# An antibody Fv against bacterial metallothionein

This site on a bacterial metallothionein, a small cysteine-rich metal-binding protein, posed a mixed chemical problem. Two adjacent phenylalanines and a valine lay among exposed backbone groups and charged side chains. An antibody had to cover the nonpolar surface while finding partners for any polar groups it shielded from water.

Target sequence: MSMTTAILESTLTCPQCGHARQETMPTDACQFFYECERCKTVLSPKAGDCCVFCSYGTVKCPPMQAQRGCCG

Starting Fv: VH: QVQLQQSGPRLVRPSQTLSLTCAISGDSITSSNVLWSWIRQSPSRGLEWLGRTKVSGGRYDDYAVSVKSRITVNPDTSRNQFTLQLNSVTPEDTALYYCARLYYLGGIPTLYFDYWGQGTLVTVSS VL: QSALTQPASVSGSPGQSITISCTGTSSGTVAFNLLSWYQQHPDKAPKVLLYEVTKRPSGVSSRFSGSKSGNTASLTISGLQAEDQADYHCSSLLKNNEQVFGGGTKLTVL

Backbone model:
């Protein structure tokens, strides 16, 4: 029951324009690409990070919280 | 310089597993800034992305919703290759299958398929 | 159908310029800044022509150019040549990270 124990809310901050948006993260997948709603820049994880939430969010993505695997 | 060489059977029976291999030369399957992908092409659906895998920095797999219940893409770092497994095939899985490298830049991605395999026509028929 | 719509066919004469369109079917579901174009000759794998809407990889002729306006990206081929006869595909990323391709456009050089 890994999904029901994970923190699902994360505030993602765009490194290009600084726009921050609270997102509900996918529970069974890693979000590898993310389009900023303000500047329309498309983000990918920093080197060594699993998903955009691990790179630019306030909490790690749900698969990483459950230690099921690294996304990148 | 980078080459993707495909191999695998061209005829598969319905309900069996389609299995294809993509061997990489001139690059490493563990390279950063790339995702290793499978794409198929048919007259009725055109080009259709099936899935991708990334090995560097941990495993990342992502699959198209239409095949997600039946597909696995498996990297093999010791052989510098990756495979497509598609289970429970039907004649609608008949297509020309390609492997491809998706190049991206980290942070603010540039994103396109820069190298493609030669293609493997797979027929699903009794 | 696909989230990206292309005309099924276009034609032109040698020396002319032609444009192939790629239109999103729902505003905001396709990352148009990542849109790429591929050329595919018969019995061959696709080859990238443009990425990030307008950028050419090394080795791609400047006769191929791209633009976008609103919900439509365009590939323009100037100085049309016989070897440009091929299928052309646009591609981009959906919000759920699926890669999507347009239906393809067959270019005939008359």
């Amino acid at each position: 029951m890994s999904m029901t124990t994970a923190i699902l809310e994360s505030t993602l901050t765009c490194p290009q324009c600084g726009h921050a948006r609270q997102e509900t993260m996918p529970t069974d997948a890693c979000q590898f690409f993310y389009e900023c709603e303000r500047c329309k820049t498309v983000l990918s994880p920093k080197a060594g990070d699993c998903c955009v939430f691990c790179s630019y969010g306030t909490v790690k993505c749900p698969p990483m919280q459950a230690q099921r695997g690294c996304c990148g | 310089q980078v080459q993707l060489q495909q191999s695998g059977p061209r005829l598969v029976r319905p309900s069996q597993t389609l299995s294809l291999t993509c061997a990489i030369s001139g690059d490493s399957i563990t390279s950063s800034n790339v995702l290793w992908s499978w794409i198929r092409q048919s007259p009725s659906r055109g080009l259709e992305w099936l899935g991708r895998t990334k090995v560097s920095g941990g495993r990342y797999d992502d699959y198209a919703v239409s095949v997600k219940s039946r597909i696995t893409v498996n990297p093999d770092t010791s052989r510098n290759q990756f495979t497509l497994q598609l289970n429970s095939v039907t004649p609608e899985d008949t297509a020309l299958y390609y492997c491809a490298r998706l190049y991206y830049l980290g942070g603010i991605p540039t994103l396109y398929f820069d190298y493609w395999g030669q293609g493997t026509l797979v027929t699903v028929s009794s | 159908q696909s989230a990206l719509t292309q005309p099924a066919s276009v034609s032109g004469s040698p020396g002319q310029s032609i444009t192939i369109s790629c239109t999103g079917t729902s505003s905001g579901t396709v990352a148009f800044n990542l849109l790429s174009w591929y050329q595919q000759h018969p019995d061959k794998a696709p080859k990238v022509l443009l990425y990030e809407v307008t950028k050419r990889p090394s080795g791609v002729s400047s006769r191929f150019s791209g633009s976008k306006s609103g919900n439509t990206a365009s590939l323009t081929i100037s100085g049309l040549q016989a070897e440009d006869q091929a299928d052309y595909h646009c591609s981009s990323l959906l919000k759920n990270n699926e890669q999507v391709f347009g239906g393809g456009t067959k270019l005939t050089v008359l």

All structures were modelled, and every effect on binding came from a computed interface score rather than an experiment. Residues are numbered sequentially along each chain, without an antibody numbering scheme.

In the starting model, heavy Leu35, Lys54, Tyr60 and Tyr104 gathered around target Phe32. Target Phe33 met heavy Leu35, Tyr104 and Leu111, along with light Leu93 and Asn97. Heavy Pro109 and light Leu34 rested on target Val42, and light Asn33 hydrogen-bonded to the backbone of target Lys40. This design was the first reference, and any variant that outranked the reference replaced it.

## Heavy CDR3 and light CDR3

Heavy Gly107Arg put a long, positive side chain where glycine had only grazed target Val42, Leu43 and Ser44. Predicted binding was essentially unchanged, and the reference stayed. The antibody adopted a different pose, in which the arginine formed a salt bridge with target Glu23 and a backbone hydrogen bond with target Glu35. It also lay against target Tyr34, Glu37 and the like-charged Arg21. Because the pose had moved, the result said little about arginine in the original arrangement.

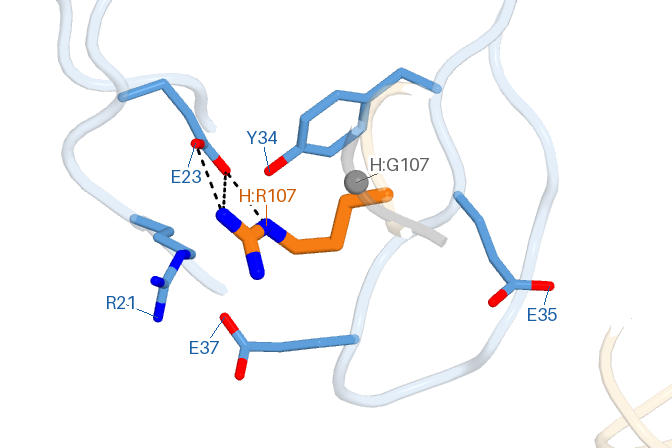
Heavy Gly107Arg near target Arg21, Glu23, Tyr34, Glu35 and Glu37, with the earlier binder overlaid on the variant's pose, the old residue gray, the new one orange and the target's residues blue. Each close-up shows one of several predicted models, with close polar atoms joined by dashes; a bond that most other predictions lack is treated as absent in the text.

Heavy Gly107Glu/light Asn97Gln changed the same glycine together with an asparagine that had touched target Phe33 and hydrogen-bonded to the backbone of target Phe32 and Phe33. The pair was predicted to improve binding and became the reference. Heavy Glu107 made a backbone-to-backbone hydrogen bond with target Ser44 and lay against target Lys46. Light Gln97 kept the backbone bonds, added one to the backbone of target Cys30 and contacted target Gln31, while heavy Tyr104 lost touch with target Phe33 and Ser44. The longer amide and an acid near a lysine may both have helped, but their contributions could not be separated.

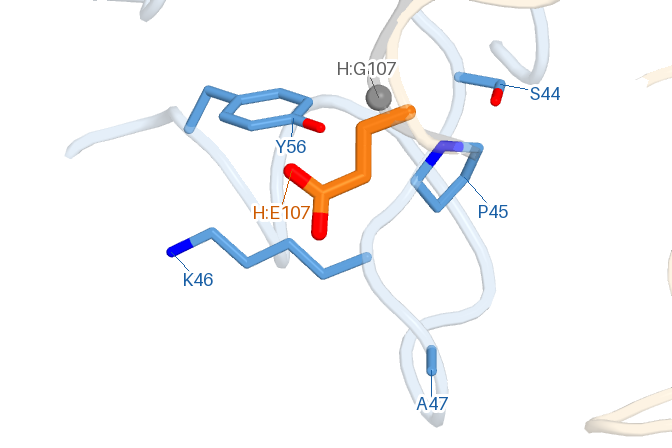
Heavy Gly107Glu beside target Ser44, Pro45, Lys46, Ala47 and Tyr56.

## Heavy-chain contacts around the phenylalanine pair

Heavy Leu35Phe enlarged a side chain that had rested on target Phe33. It ranked about level with the reference and was not kept. The ring reached both target Phe32 and Phe33, and heavy Tyr60 gained a hydrogen bond to the backbone of target Cys30. The position apparently had room for a ring, though the added contacts brought no clear benefit.

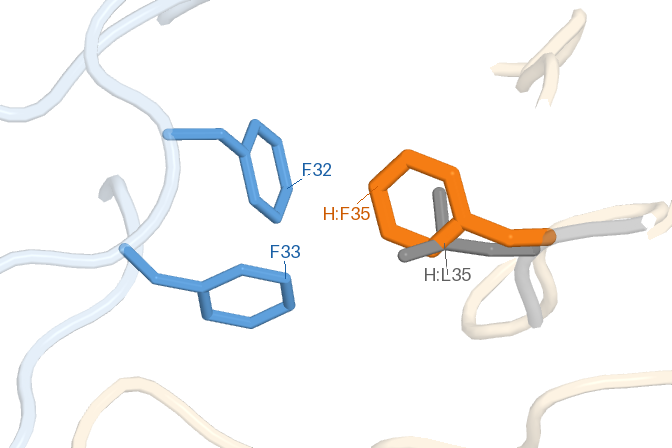
Heavy Leu35Phe with target Phe32 and Phe33.

Heavy Tyr60Ala/Glu107Lys removed a ring that had covered target Cys30 and Phe32 and reversed the charge beside target Ser44 and Lys46. The variant ranked far worse and was dropped. No reliable pose emerged, so its contacts could not be read. Lost aromatic packing and repulsion from target Lys46 were both plausible causes.

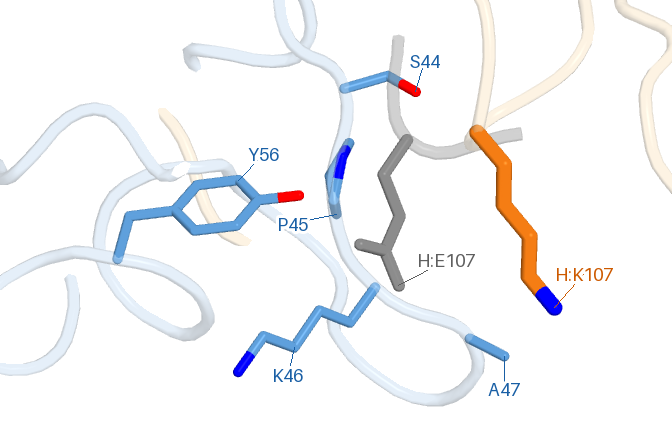
Heavy Glu107Lys, overlaid on the reference pose, with target Ser44, Pro45, Lys46, Ala47 and Tyr56.

## The target strand at Val42

Heavy Pro109Val replaced a proline that had lain against target Phe33, Val42, Leu43 and Ser44. The substitution was computed to be favorable and was carried forward. Valine retained all of those contacts and added a backbone-to-backbone hydrogen bond with target Val42. Proline has no amide hydrogen to donate, so the change probably let the loop pair with the target strand while preserving a compact nonpolar side chain.

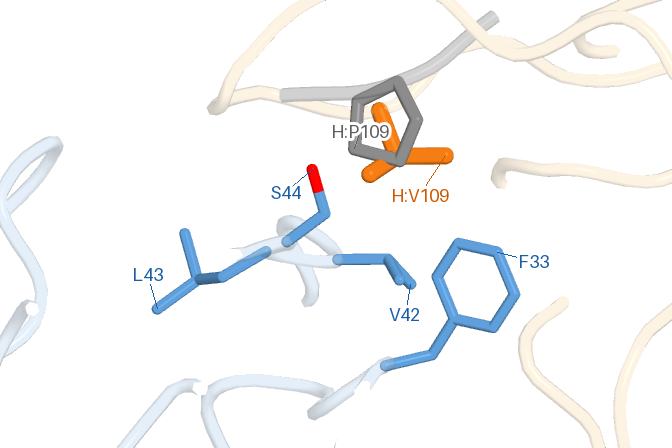
Heavy Pro109Val alongside target Phe33, Val42, Leu43 and Ser44.

Light Leu93Phe introduced a ring where leucine had contacted target Phe33. Predicted binding was reduced, so leucine was retained. The phenylalanine touched target Val42 as well as Phe33, and the contacts alone did not explain the loss. A larger, stiffer side chain may have fitted poorly among its neighbors.

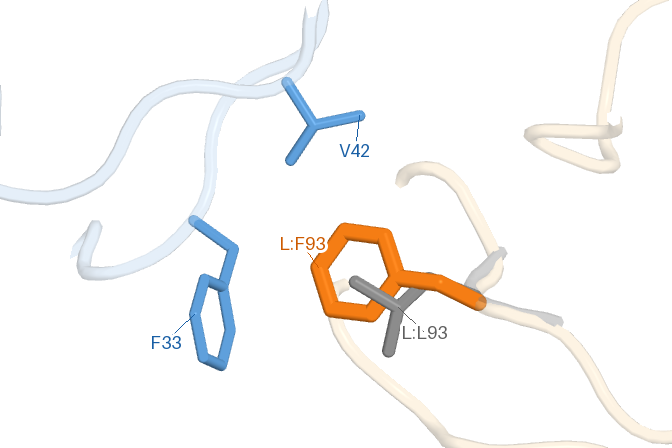
Light Leu93Phe with target Phe33 and Val42.

## Heavy CDR3 and the edge of heavy CDR2

Heavy Tyr104Phe/Glu107Ile took the hydroxyl from a ring touching target Phe32 and replaced the acid that had met target Ser44 and Lys46. This variant was inferior by the score and was set aside. It settled in another pose, with heavy Phe104 against target Phe33 and Glu35, and heavy Ile107 against target Glu23, Tyr34 and Phe53. The more hydrophobic loop may have favored a different patch, although this variant alone could not assign the loss to either substitution.

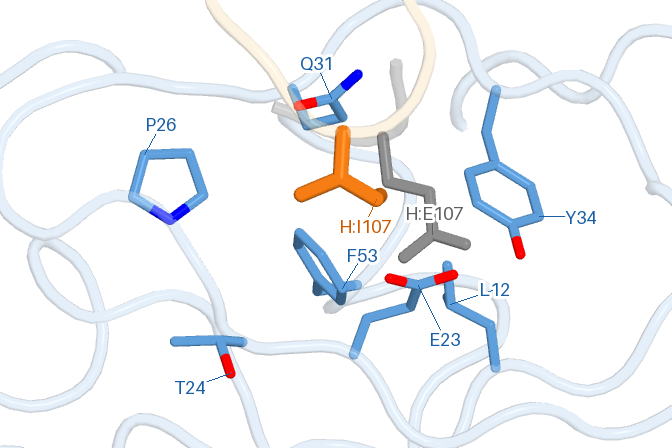
Heavy Glu107Ile near target Glu23, Tyr34 and Phe53, with the earlier binder overlaid on the variant's pose.

Heavy Asp61Thr/Ile108Ala altered residues that had touched target Gly72 and Thr41, respectively. The ranking hardly moved, and neither substitution was adopted. Heavy Thr61 only brushed target Gly72, heavy Ala108 contacted target Gln16, and a salt bridge appeared between heavy Lys68 and target Asp28. Either the original side chains contributed little or the gains and losses cancelled.

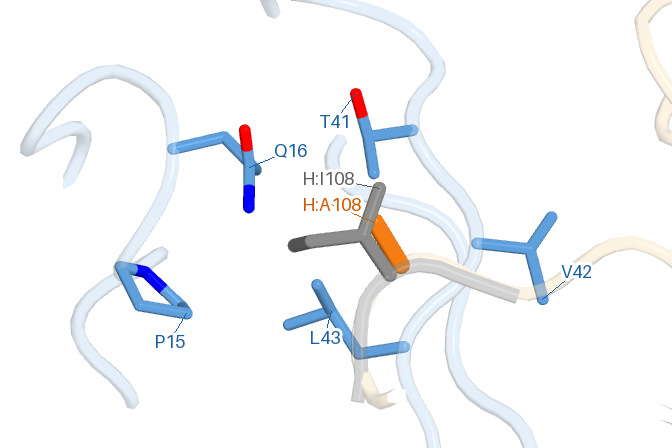
Heavy Ile108Ala among target Pro15, Gln16, Thr41, Val42 and Leu43.

## Backbone and rings from target Cys30 to Phe33

Light Gln97Thr shortened the residue that had contacted target Gln31 and hydrogen-bonded to the backbone of target Cys30, Phe32 and Phe33. It was predicted to impair binding, and glutamine stayed. Threonine touched target Phe33 but made none of those bonds, and heavy Leu35 also lost its contact with that ring. Although polar, threonine was probably too short to stand in for the amide.

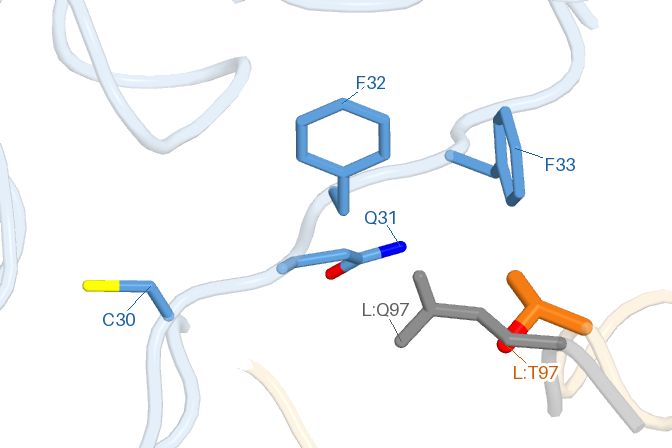
Light Gln97Thr facing target Cys30, Gln31, Phe32 and Phe33.

Heavy Leu35Trp/Ile108Asn replaced the leucine on target Phe33 and the isoleucine on target Thr41. Predicted binding was about the same, leaving the reference in place. The tryptophan spanned target Phe32 and Phe33, while the asparagine stayed on target Thr41 and hydrogen-bonded to target Gln16. Heavy Tyr60 also gained packing and a backbone hydrogen bond at target Cys50. The new bonds may have done little more than repay the cost of removing water from polar groups.

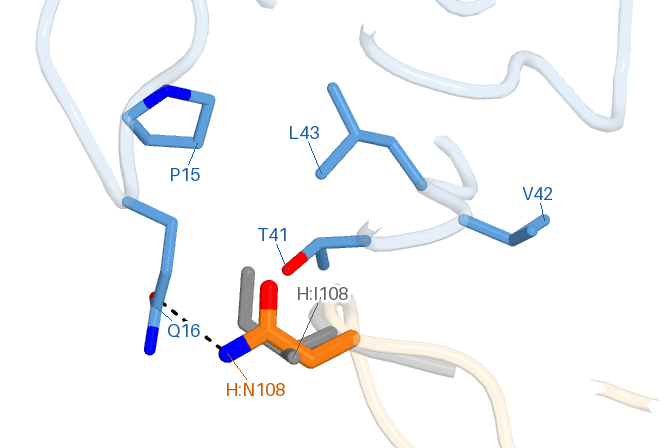
Heavy Ile108Asn among target Pro15, Gln16, Thr41, Val42 and Leu43.

Heavy Tyr104Phe, now alone, removed the hydroxyl from the ring on target Phe32. It was computed to be roughly neutral and was not carried forward. Phenylalanine contacted both target Phe32 and Phe33, and the hydroxyl appeared dispensable. The earlier loss with heavy Tyr104Phe/Glu107Ile therefore probably came from the isoleucine substitution, alone or in combination.

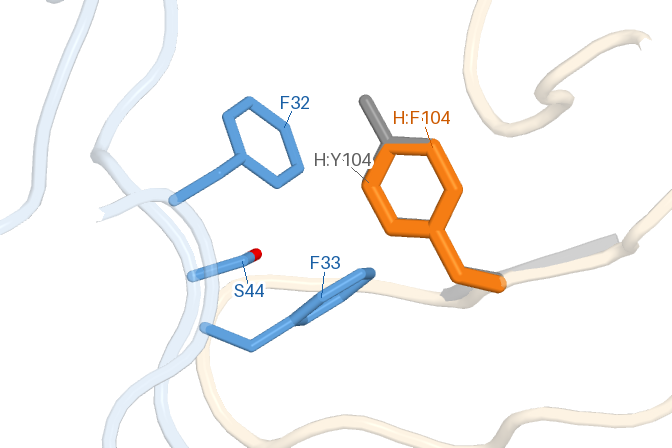
Heavy Tyr104Phe with target Phe32, Phe33 and Ser44.

## The target loop from Ser44 to Ala47

Heavy Tyr104Val/Glu107Leu put aliphatic side chains in place of the ring on target Phe32 and the acid beside target Ser44 and Lys46. Predicted binding was sharply reduced, and the variant was discarded. The antibody could not be placed on the target with confidence. Loss of the glutamate was again a suspect, but removing the aromatic ring could also have contributed.

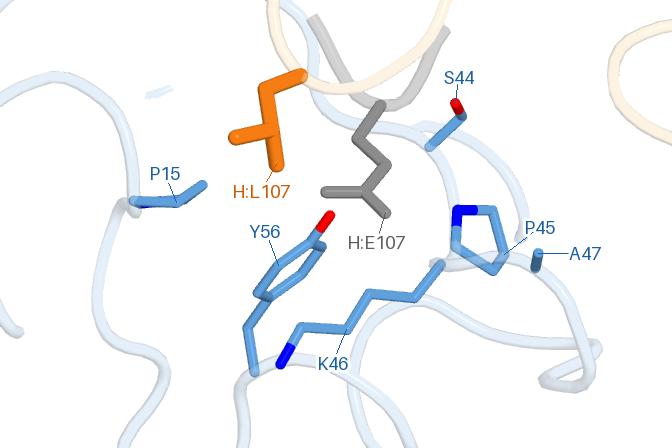
Heavy Glu107Leu with target Pro15, Ser44, Pro45, Lys46, Ala47 and Tyr56.

Heavy Gly106Glu added an acidic side chain to a residue whose backbone had hydrogen-bonded to target Ser44. It ranked better and became the reference. The new glutamate lay against target Ala47, and although its own bond to target Ser44 was gone, the backbone of heavy Glu107 gained one there. Added packing and a less flexible loop were likely reasons, as no salt bridge appeared.

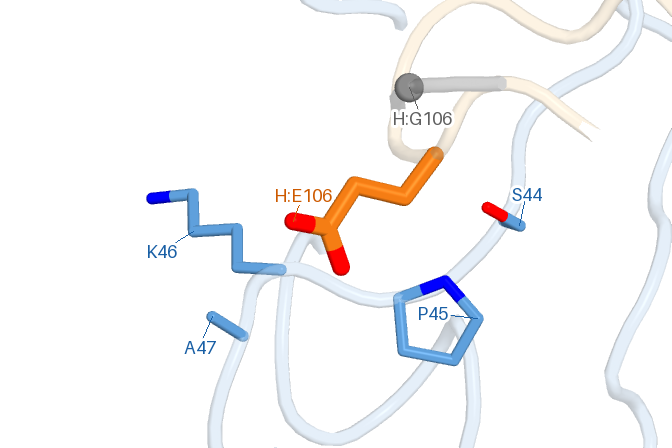
Heavy Gly106Glu beside target Ser44, Pro45, Lys46 and Ala47.

## Light CDR3 and the heavy-chain rim

Light Gln97Ile placed a nonpolar side chain where the amide had bonded to the backbone of target Cys30, Phe32 and Phe33. The substitution was computed to be unfavorable and was not kept. Isoleucine found no lasting contact with the target. Neighboring light Asn96 now touched target Phe33 and Tyr34 and bonded to the backbone of target Glu35, while heavy Glu106 lost target Ala47. As with threonine, the missing amide hydrogen bonds were the likely cost.

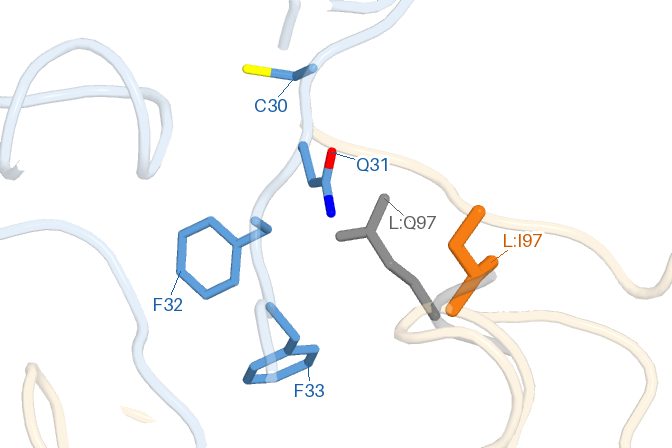
Light Gln97Ile facing target Cys30, Gln31, Phe32 and Phe33.

Heavy Gly58Phe/Leu105Glu changed two residues that had made only glancing contact, with target Cys70 and Ser44 respectively. The variant was superior by the score, and both substitutions were kept. Heavy Phe58 spread across target Gly48, Asp49, Cys50 and Cys70, whereas heavy Glu105 still scarcely reached target Ser44. The ring offered a visible explanation, but neither substitution was tested alone, and the glutamate could have acted through charge or loop shape.

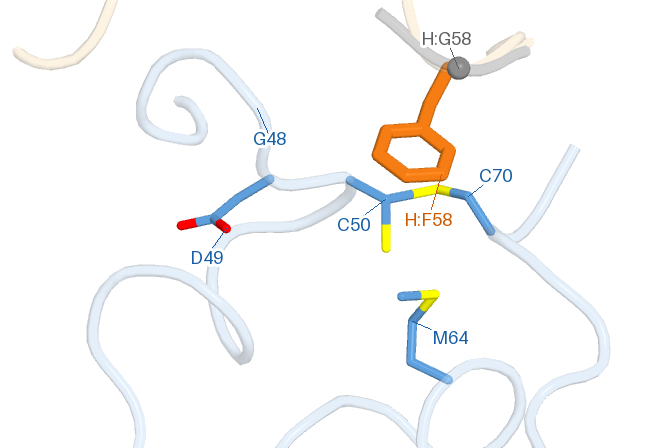
Heavy Gly58Phe with target Gly48, Asp49, Cys50, Met64 and Cys70.

## The whole interface

The best design combined heavy Gly58Phe/Leu105Glu/Gly106Glu/Gly107Glu/Pro109Val with light Asn97Gln. It ranked far better than the start, and its interface was modelled with confidence.

Final Fv: VH: QVQLQQSGPRLVRPSQTLSLTCAISGDSITSSNVLWSWIRQSPSRGLEWLGRTKVSGFRYDDYAVSVKSRITVNPDTSRNQFTLQLNSVTPEDTALYYCARLYYEEEIVTLYFDYWGQGTLVTVSS VL: QSALTQPASVSGSPGQSITISCTGTSSGTVAFNLLSWYQQHPDKAPKVLLYEVTKRPSGVSSRFSGSKSGNTASLTISGLQAEDQADYHCSSLLKNQEQVFGGGTKLTVL

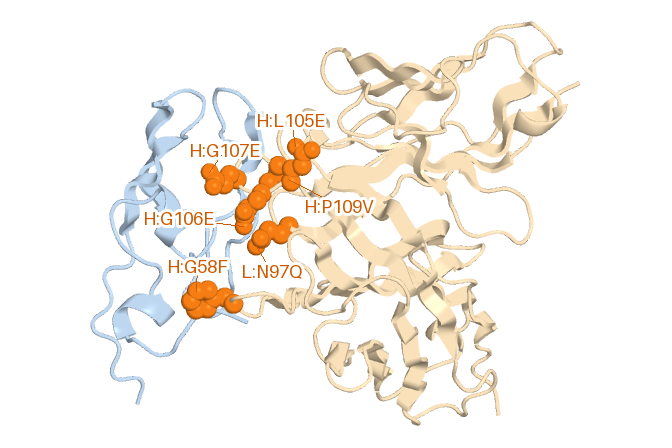
The final complex, with the target pale blue, the binder pale orange and the side chains that differ from the start as orange spheres.

The predictions favored a nonpolar core bordered by hydrogen bonds to the target's backbone. Heavy Lys54, Tyr60 and Tyr104 covered target Phe32, with phenylalanine serving about equally at heavy 104. Heavy Leu35, Val109 and Leu111 and light Leu93 enclosed target Phe33. The preferred backbone partners were an amide side chain at light 97, glutamine in the best design, and valine rather than proline at heavy 109. Glutamates at heavy 106 and 107 suited the target loop from Ser44 to Ala47, and a ring at heavy 58, introduced together with heavy Glu105, extended coverage toward target Cys50 and Cys70.

The predictions argued against threonine or isoleucine at light 97 and phenylalanine at light 93. Every variant that gave up heavy Glu107 also ranked worse, most severely when the ring at heavy 60 or 104 went with it, although those losses were never tested singly. Larger rings at heavy 35 added contacts without improving predicted binding, so extra bulk around the phenylalanine pair offered no evident advantage.